User: The target, an IrrE N-terminal-like domain-containing protein from bacteria, presents a helix bearing arginines, leucines and alanines beside a strand with exposed backbone. How does a minibinder satisfy charges, greasy patches and hydrogen-bonding groups together?

Target: MRETLRALLAHAAGLGVSVHVAHVAPPDRGFYDHEHRRVVYDFDLPPIERDCVLAHELGHAFHGHVGRGNQAAEDEANAYAAALLVDPARYARLEQIGLNPDEIAEELGVSEKLLCVFVETQVTRIRGAAYSTSRMGQGQFRHAAWWAV

Starting binder: SNIVEVDPNELYQDEDEAIGQAIVKAKERVKVTLKVGFDLKGAEVTVYDSKDEPIGDIKVEVKDDKTVTVTIKIPPDIKIGQEVAFIIEVKKQ

Structure prediction before any mutation:
Amino acid sequence: MRETLRALLAHAAGLGVSVHVAHVAPPDRGFYDHEHRRVVYDFDLPPIERDCVLAHELGHAFHGHVGRGNQAAEDEANAYAAALLVDPARYARLEQIGLNPDEIAEELGVSEKLLCVFVETQVTRIRGAAYSTSRMGQGQFRHAAWWAV
Amino acid sequence: SNIVEVDPNELYQDEDEAIGQAIVKAKERVKVTLKVGFDLKGAEVTVYDSKDEPIGDIKVEVKDDKTVTVTIKIPPDIKIGQEVAFIIEVKKQ
Repeated sequence: MRETLRALLAHAAGLGVSVHVAHVAPPDRGFYDHEHRRVVYDFDLPPIERDCVLAHELGHAFHGHVGRGNQAAEDEANAYAAALLVDPARYARLEQIGLNPDEIAEELGVSEKLLCVFVETQVTRIRGAAYSTSRMGQGQFRHAAWWAV
Repeated sequence: SNIVEVDPNELYQDEDEAIGQAIVKAKERVKVTLKVGFDLKGAEVTVYDSKDEPIGDIKVEVKDDKTVTVTIKIPPDIKIGQEVAFIIEVKKQ
């Protein structure tokens, strides 16, 4: 949804990160440039994939990651994106009415991969006091504010 | 003057909608100009802050059928020189 893109752009602004659209060749489809505090995503991404890529790169921005090829950094960015995009209350309601993971991911507007990350990290989703209301849990991402305490 | 002009990052465009982001060091007013791919006649312009809240104190000037300039008055609690960001959304009605 374009409402999700708008909210992600506001979130980026709260992190002090500029967002840009350009051609970004596969397999990356997006990147975070820490030197310039900017995120770039590929102009040709379908909406759900765009939102997931953007949220993932904002995870790199939040954590201050530099460089590529670091699996721990990728895991942190994925956990950040899942926490940002997936509302636990919405997830719980969809699961309760009997939707399978594919249907839940579609309804939430996230990739199945990111939904799996959300499920895997739910018990361990508290990552210290790394997330704050001023940086994460505002607008449609209010559910993420619980992590700031 | 007390106005800063900024080129937006143009982030989304289709036949009905455009979204841009402007990040700038604050003055009293920020002026942003967007080019869109649709006729601006009757279009609605909304500006959102970094909390995803709409900003009401804006002036919209349509420069031609596909170019719009938005002037945003910065709230007085924002310090001059502080980095601020806005999301500008233009919707065809």

Expert: The starting binder lays a sheet across both helix and strand. All structures and binding effects here are computed, not measured, and may be mistaken.

User: What does p.Asp52Glu + p.Ala85Pro do to the binder?

Expert: Loop residue Asp52 forms a salt bridge with target Arg6 and touches Ala10; strand residue Ala85 meets target Ala13. The pair is computed to be unfavorable. Glu52 contacts target Ala7 and Ala10 but loses the bridge. Pro85 still meets target Ala13, though proline may distort its strand.

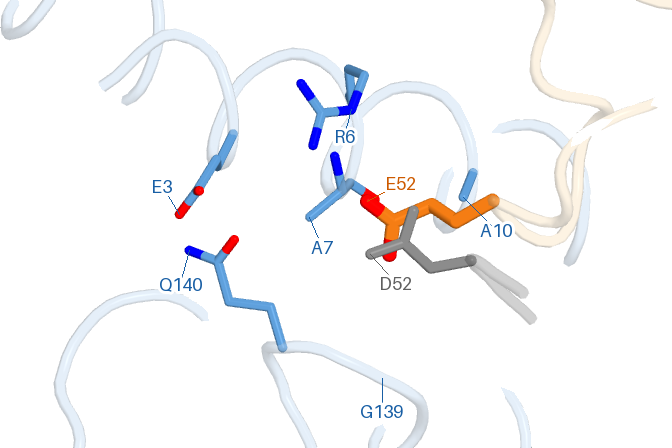
p.Asp52Glu near target Arg6, Ala7 and Ala10, with the old side chain gray, the new orange and the target blue. In every panel, a dashed line is a polar contact in that particular model; the text goes by what most predictions agree on, which may be fewer bonds.

User: And p.Gln21Glu + p.Lys51Asp?

Expert: Gln21 hydrogen-bonds to the backbone of target Leu9 and Val19, while Lys51 touches target Gln138. This design is far less likely to bind, by the model, and has no reliable placement. Glutamate cannot donate hydrogen bonds as glutamine does, a possible cause.

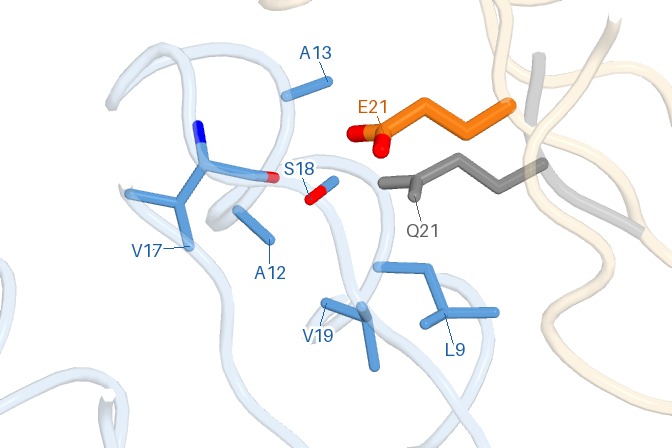
p.Gln21Glu beside target Leu9, Ala13 and Val19.

User: How about p.Asp14Glu + p.Ile19Val + p.Glu89Lys?

Expert: Asp14 pairs with target Arg2, Ile19 grazes target Arg2 and Leu9, and Glu89 brushes target Arg6. The set is predicted to be very damaging, leaving the pose uncertain. Lys89 may be repelled by the arginine.

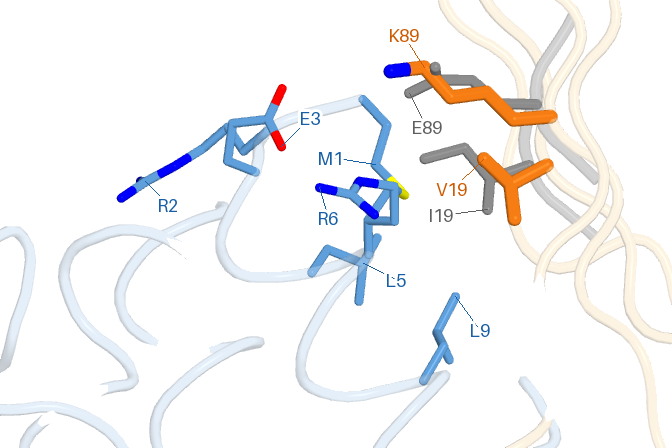
p.Glu89Lys and p.Ile19Val near target Arg2, Arg6 and Leu9.

User: What of p.Asn9Thr + p.Glu17Asp + p.Lys51Asp?

Expert: Asn9 hydrogen-bonds to target Val19's backbone, Glu17 bridges to target Arg2, and Lys51 meets target Gln138. The design underperforms in silico, with no dependable pose. Shorter side chains might not reach those partners.

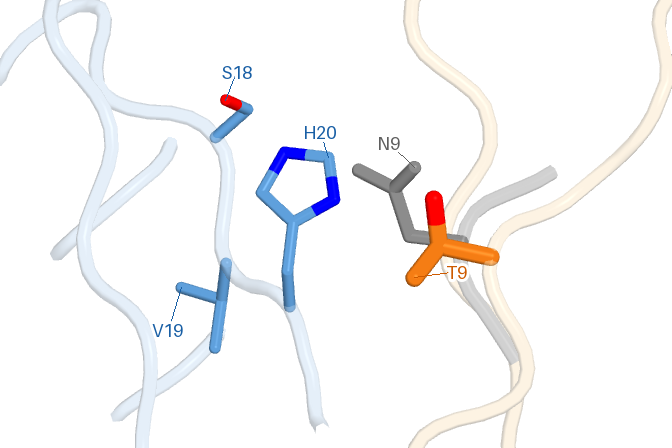
p.Asn9Thr beside target Ser18, Val19 and His20.

User: What follows from p.Tyr48Trp + p.Ser50Met?

Expert: Tyr48 lies against target Arg6 and hydrogen-bonds to it; Ser50 touches target Ala13. These replacements are expected to reduce affinity sharply. No clear binding mode emerges, perhaps because both add bulk and tryptophan lacks the hydroxyl.

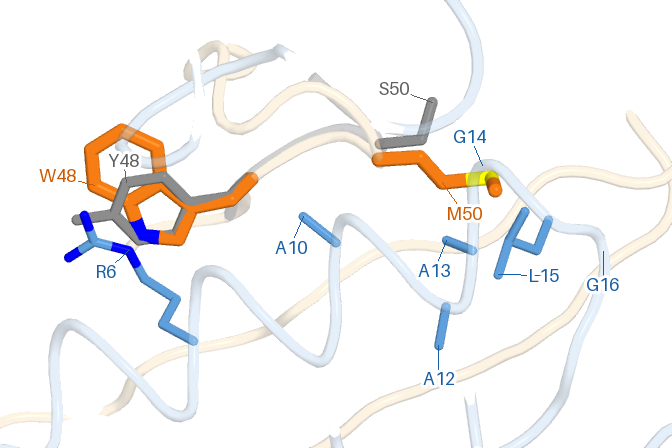
p.Ser50Met and p.Tyr48Trp, overlaid on the earlier pose, near target Arg6 and Ala13.

User: And p.Leu11Met + p.Ile19Glu + p.Ala85Asp?

Expert: Leu11 contacts target Leu9, Val19, His20 and Val21, and its backbone bonds to target Tyr41. Ile19 skims target Arg2 and Leu9, and Ala85 meets target Ala13. The combination is computed to be highly unfavorable, without a trustworthy pose. Placing two carboxylates against nonpolar surface is plausibly costly.

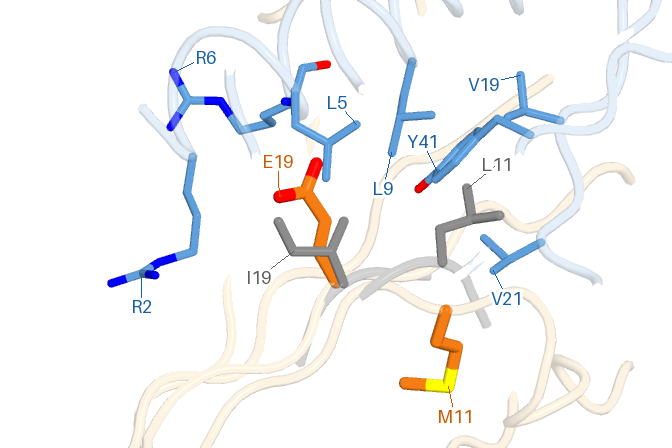
p.Leu11Met and p.Ile19Glu, overlaid on the earlier pose, near target Leu9, Val19 and Tyr41.

User: What about p.Glu10Lys + p.Asp14Leu + p.Ala85Gly?

Expert: Glu10 grazes target Val21, Asp14 bridges to target Arg2, and Ala85 rests on target Ala13. The trio outperforms the start by a wide margin in silico and becomes the working design. Lys10 lies against target His20, while Leu14 and Gly85 only brush their old partners. Binder Asn9 trades its bond to target Val19 for a backbone pairing with Val21, and binder Tyr12 gains target Tyr41 and Arg50. Better seating along the target strand may outweigh the lost bridge, but no single replacement can be credited.

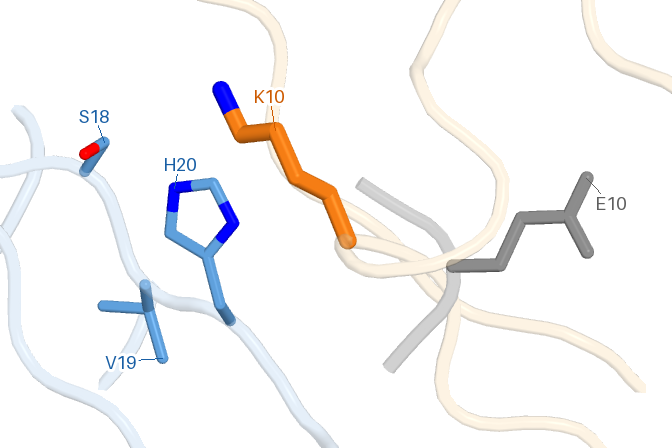
p.Glu10Lys beside target Ser18, Val19 and His20.

User: From there, p.Lys10Met + p.Ile87Phe?

Expert: Lys10 touches target His20, and Ile87 covers target Leu9 and Ala10. By the model, binding becomes much less likely, and the pose is unresolved. A phenyl ring may be too large against the helix.

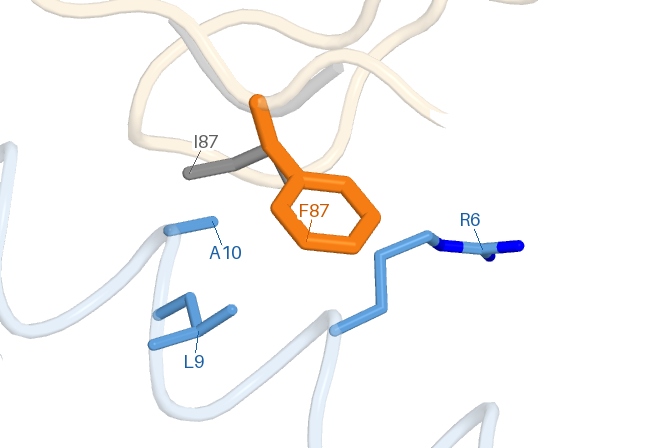
p.Ile87Phe, overlaid on the earlier pose, facing target Arg6, Leu9 and Ala10.

User: How does p.Gln13Arg + p.Glu89Ile fare?

Expert: Gln13 skims target Phe43, and Glu89 skims target Arg6. The pair is predicted to be severely damaging. Arg13 finds no lasting partner, Ile89 leans on target Arg6, and binder Asn9 loses its backbone pairing. Removing an acid near the arginine may contribute.

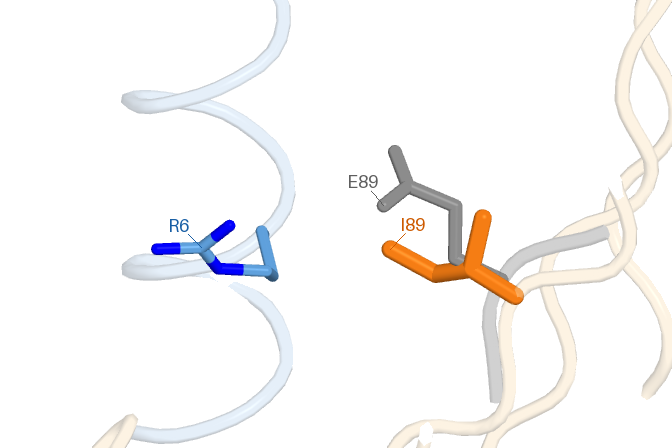
p.Glu89Ile beside target Arg6.

User: And p.Leu11Ala + p.Thr69Val?

Expert: Leu11 now only grazes target Val21, and Thr69 has no steady contact. The pair is expected to enhance affinity, so the working design keeps both. Ala11 touches target Leu9 and makes a backbone hydrogen bond to target Tyr41. Binder Ile23 gains target Ala13 and Gly16, though Asn9's backbone pairing and Lys10's contact are lost. A smaller side chain may let the sheet settle closer; Val69, still off the interface, could help the fold.

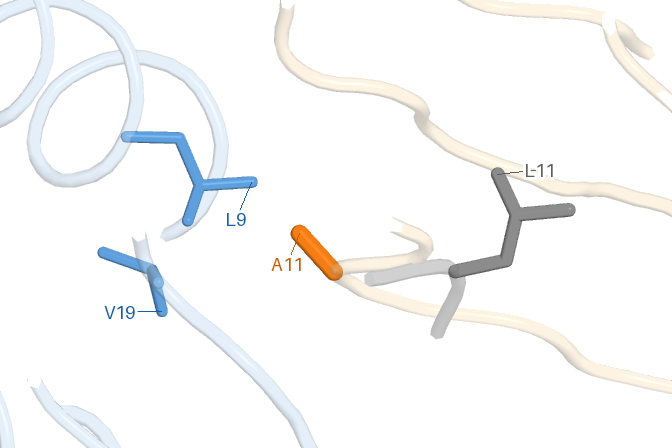
p.Leu11Ala near target Leu9 and Val19.

User: What does p.Lys10Ser + p.Glu17Lys + p.Asp49Ala do?

Expert: Lys10 brushes target Val19 and Val21, Glu17 pairs with target Arg2, and Asp49 grazes target Ala10. The design badly underperforms in silico and has no convincing pose. Reversing the charge opposite the arginine is a likely contributor.

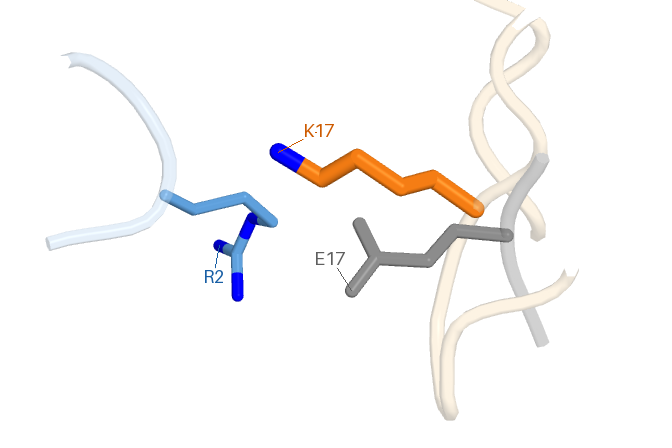
p.Glu17Lys, overlaid on the earlier pose, opposite target Arg2.

User: What about p.Gln21Asn + p.Ile74Arg + p.Glu83Arg?

Expert: Gln21 now bonds to the backbone of target Leu9, Val17 and Val19 and touches Ala13 and Ser18. Ile74 has no steady contact, and Glu83 skims target Gly16. The set is computed to be strongly unfavorable. Asn21 keeps the bonds to target Val17 and Val19 but loses Leu9 and Ala13, apparently too short for the helix. Arg74 stays unengaged; Arg83 bonds to target Gly16 but approaches the like charge of target Arg37.

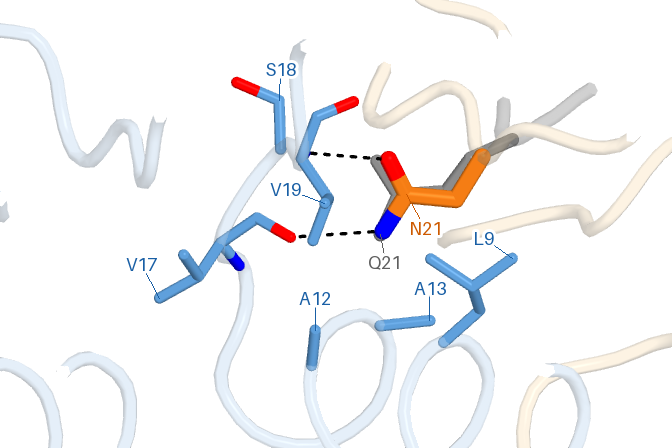
p.Gln21Asn among target Leu9, Ala13, Val17 and Val19.

User: And p.Val6Ala + p.Gln21Asn + p.Val24Phe?

Expert: Neither valine steadily contacts the target, while Gln21 links its helix and strand. A large reduction in affinity is expected. Asn21 again misses target Leu9, the binder shifts, and its Ala11 loses target Leu9 and Tyr41. The valine replacements might also disturb the fold.

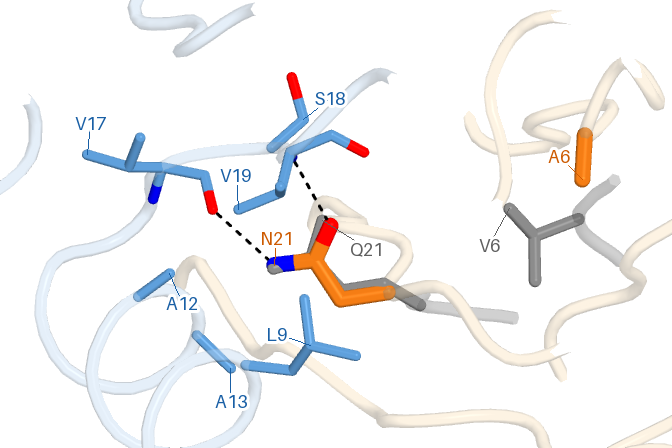
p.Gln21Asn and p.Val6Ala, with target Leu9, Val17 and Val19.

User: What of p.Ser1Asn + p.Gln21Asn?

Expert: Ser1 has no regular partner, unlike Gln21 with its backbone bonds. The model makes this design far less likely to bind, and cannot place it reliably. Because position 1 is off the interface, suspicion falls mainly on shortening Gln21.

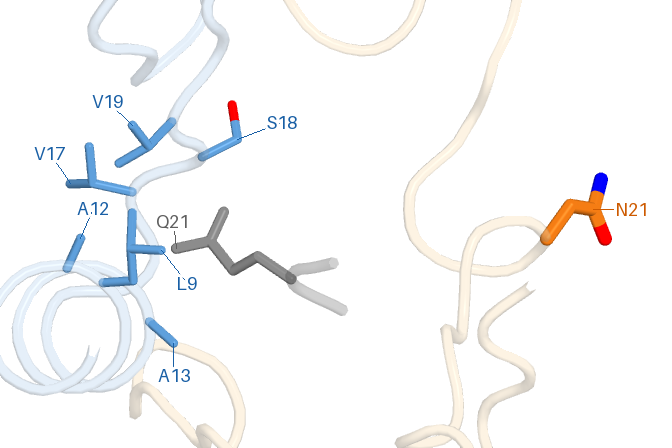
p.Gln21Asn, overlaid on the earlier pose, near target Leu9, Val17 and Val19.

User: How about p.Asn9Gly + p.Glu17Gln?

Expert: Asn9 rests on target His20, and Glu17 bridges to target Arg2. Together the replacements are predicted to be very damaging. Neither new residue holds a contact, presumably because glycine has no side chain and glutamine no charge.

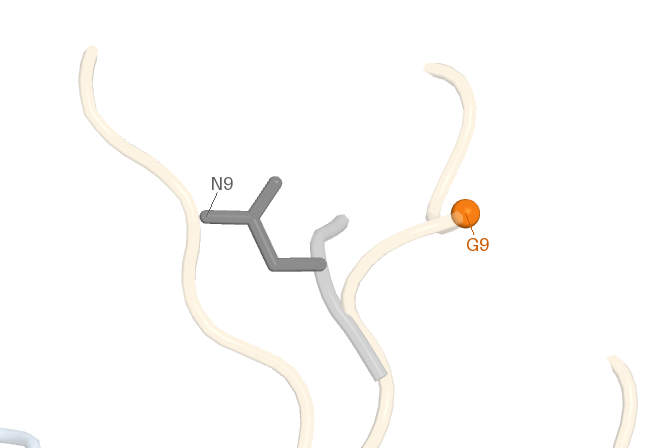
p.Asn9Gly, with the old binder overlaid on the new pose and no target residue close enough to draw.

User: And p.Glu17Tyr + p.Ile87Val?

Expert: Glu17 pairs with target Arg2; Ile87 covers target Leu9 and Ala10. This design underperforms greatly in silico. Both new residues keep those neighbors, but the salt bridge disappears, and binder Ala11 loses target Leu9 and Tyr41. Packing against the arginine seems a poor substitute for charge pairing.

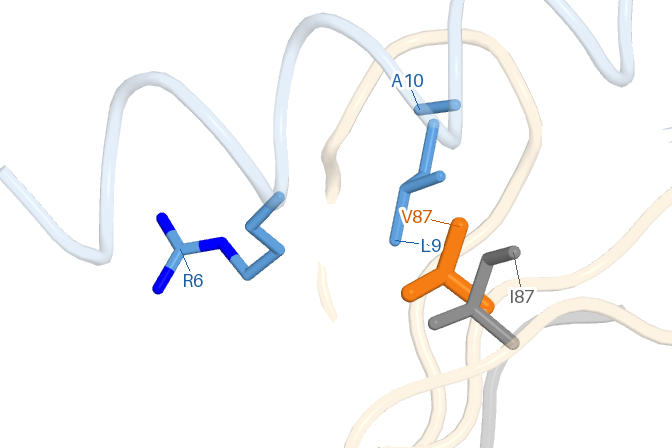
p.Ile87Val facing target Arg6, Leu9 and Ala10.

User: What happens with p.Ile19Tyr + p.Tyr48Arg?

Expert: Ile19 touches target Leu9, and Tyr48 hydrogen-bonds to target Arg6. The pair is computed to be unfavorable. Tyr19 spreads over target Leu5, Arg6 and Leu9, but Arg48 swaps the hydrogen bond for a nearby like charge, which may outweigh the added packing.

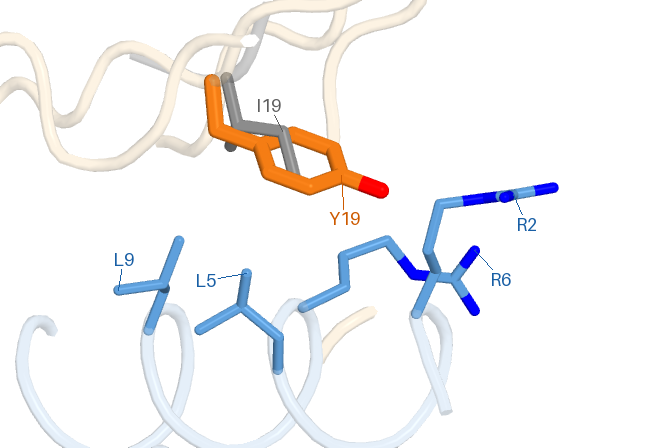
p.Ile19Tyr near target Leu5, Arg6 and Leu9.

User: Which design is best overall, and what does this target want?

Expert: The best carries p.Glu10Lys + p.Leu11Ala + p.Asp14Leu + p.Thr69Val + p.Ala85Gly. It far outperforms the start in silico, with a confidently modelled interface.

Its sequence: SNIVEVDPNKAYQLEDEAIGQAIVKAKERVKVTLKVGFDLKGAEVTVYDSKDEPIGDIKVEVKDDKTVVVTIKIPPDIKIGQEVGFIIEVKKQ

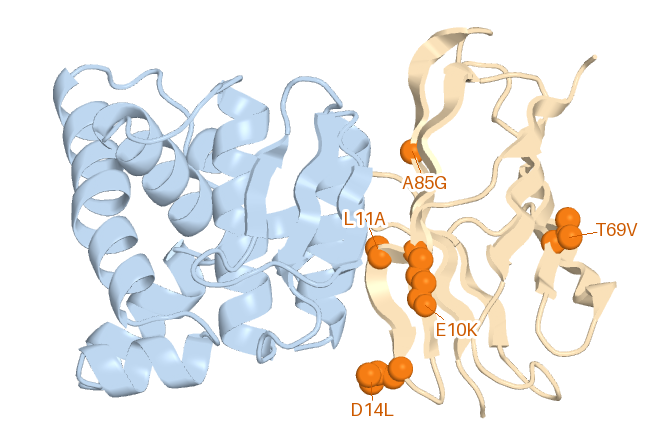
The whole final complex, target pale blue and binder pale orange, with side chains that differ from the start as orange spheres.

Since replacements always come in groups, preferences at single positions are inferences. The predictions favor glutamine at binder position 21, long enough to hydrogen-bond to the backbone of both the target's helix and its strand. They favor Glu17 opposite target Arg2, and Asp52, Glu89 and hydrogen-bonding Tyr48 around target Arg6; the bridge from binder Asp14 appears dispensable.

For nonpolar packing they favor moderate size: binder Ile19 and Ile87 on target Leu9, Ile23 on target Ala13, and Tyr12 on target Leu5. Binder Asn9 rests on target His20, and a small Ala11 pairs its backbone with target Tyr41. They disfavor shortening or charging Gln21, altering Glu17, adding positive charge beside the target's arginines, and pressing carboxylates or extra bulk against the helix's nonpolar face.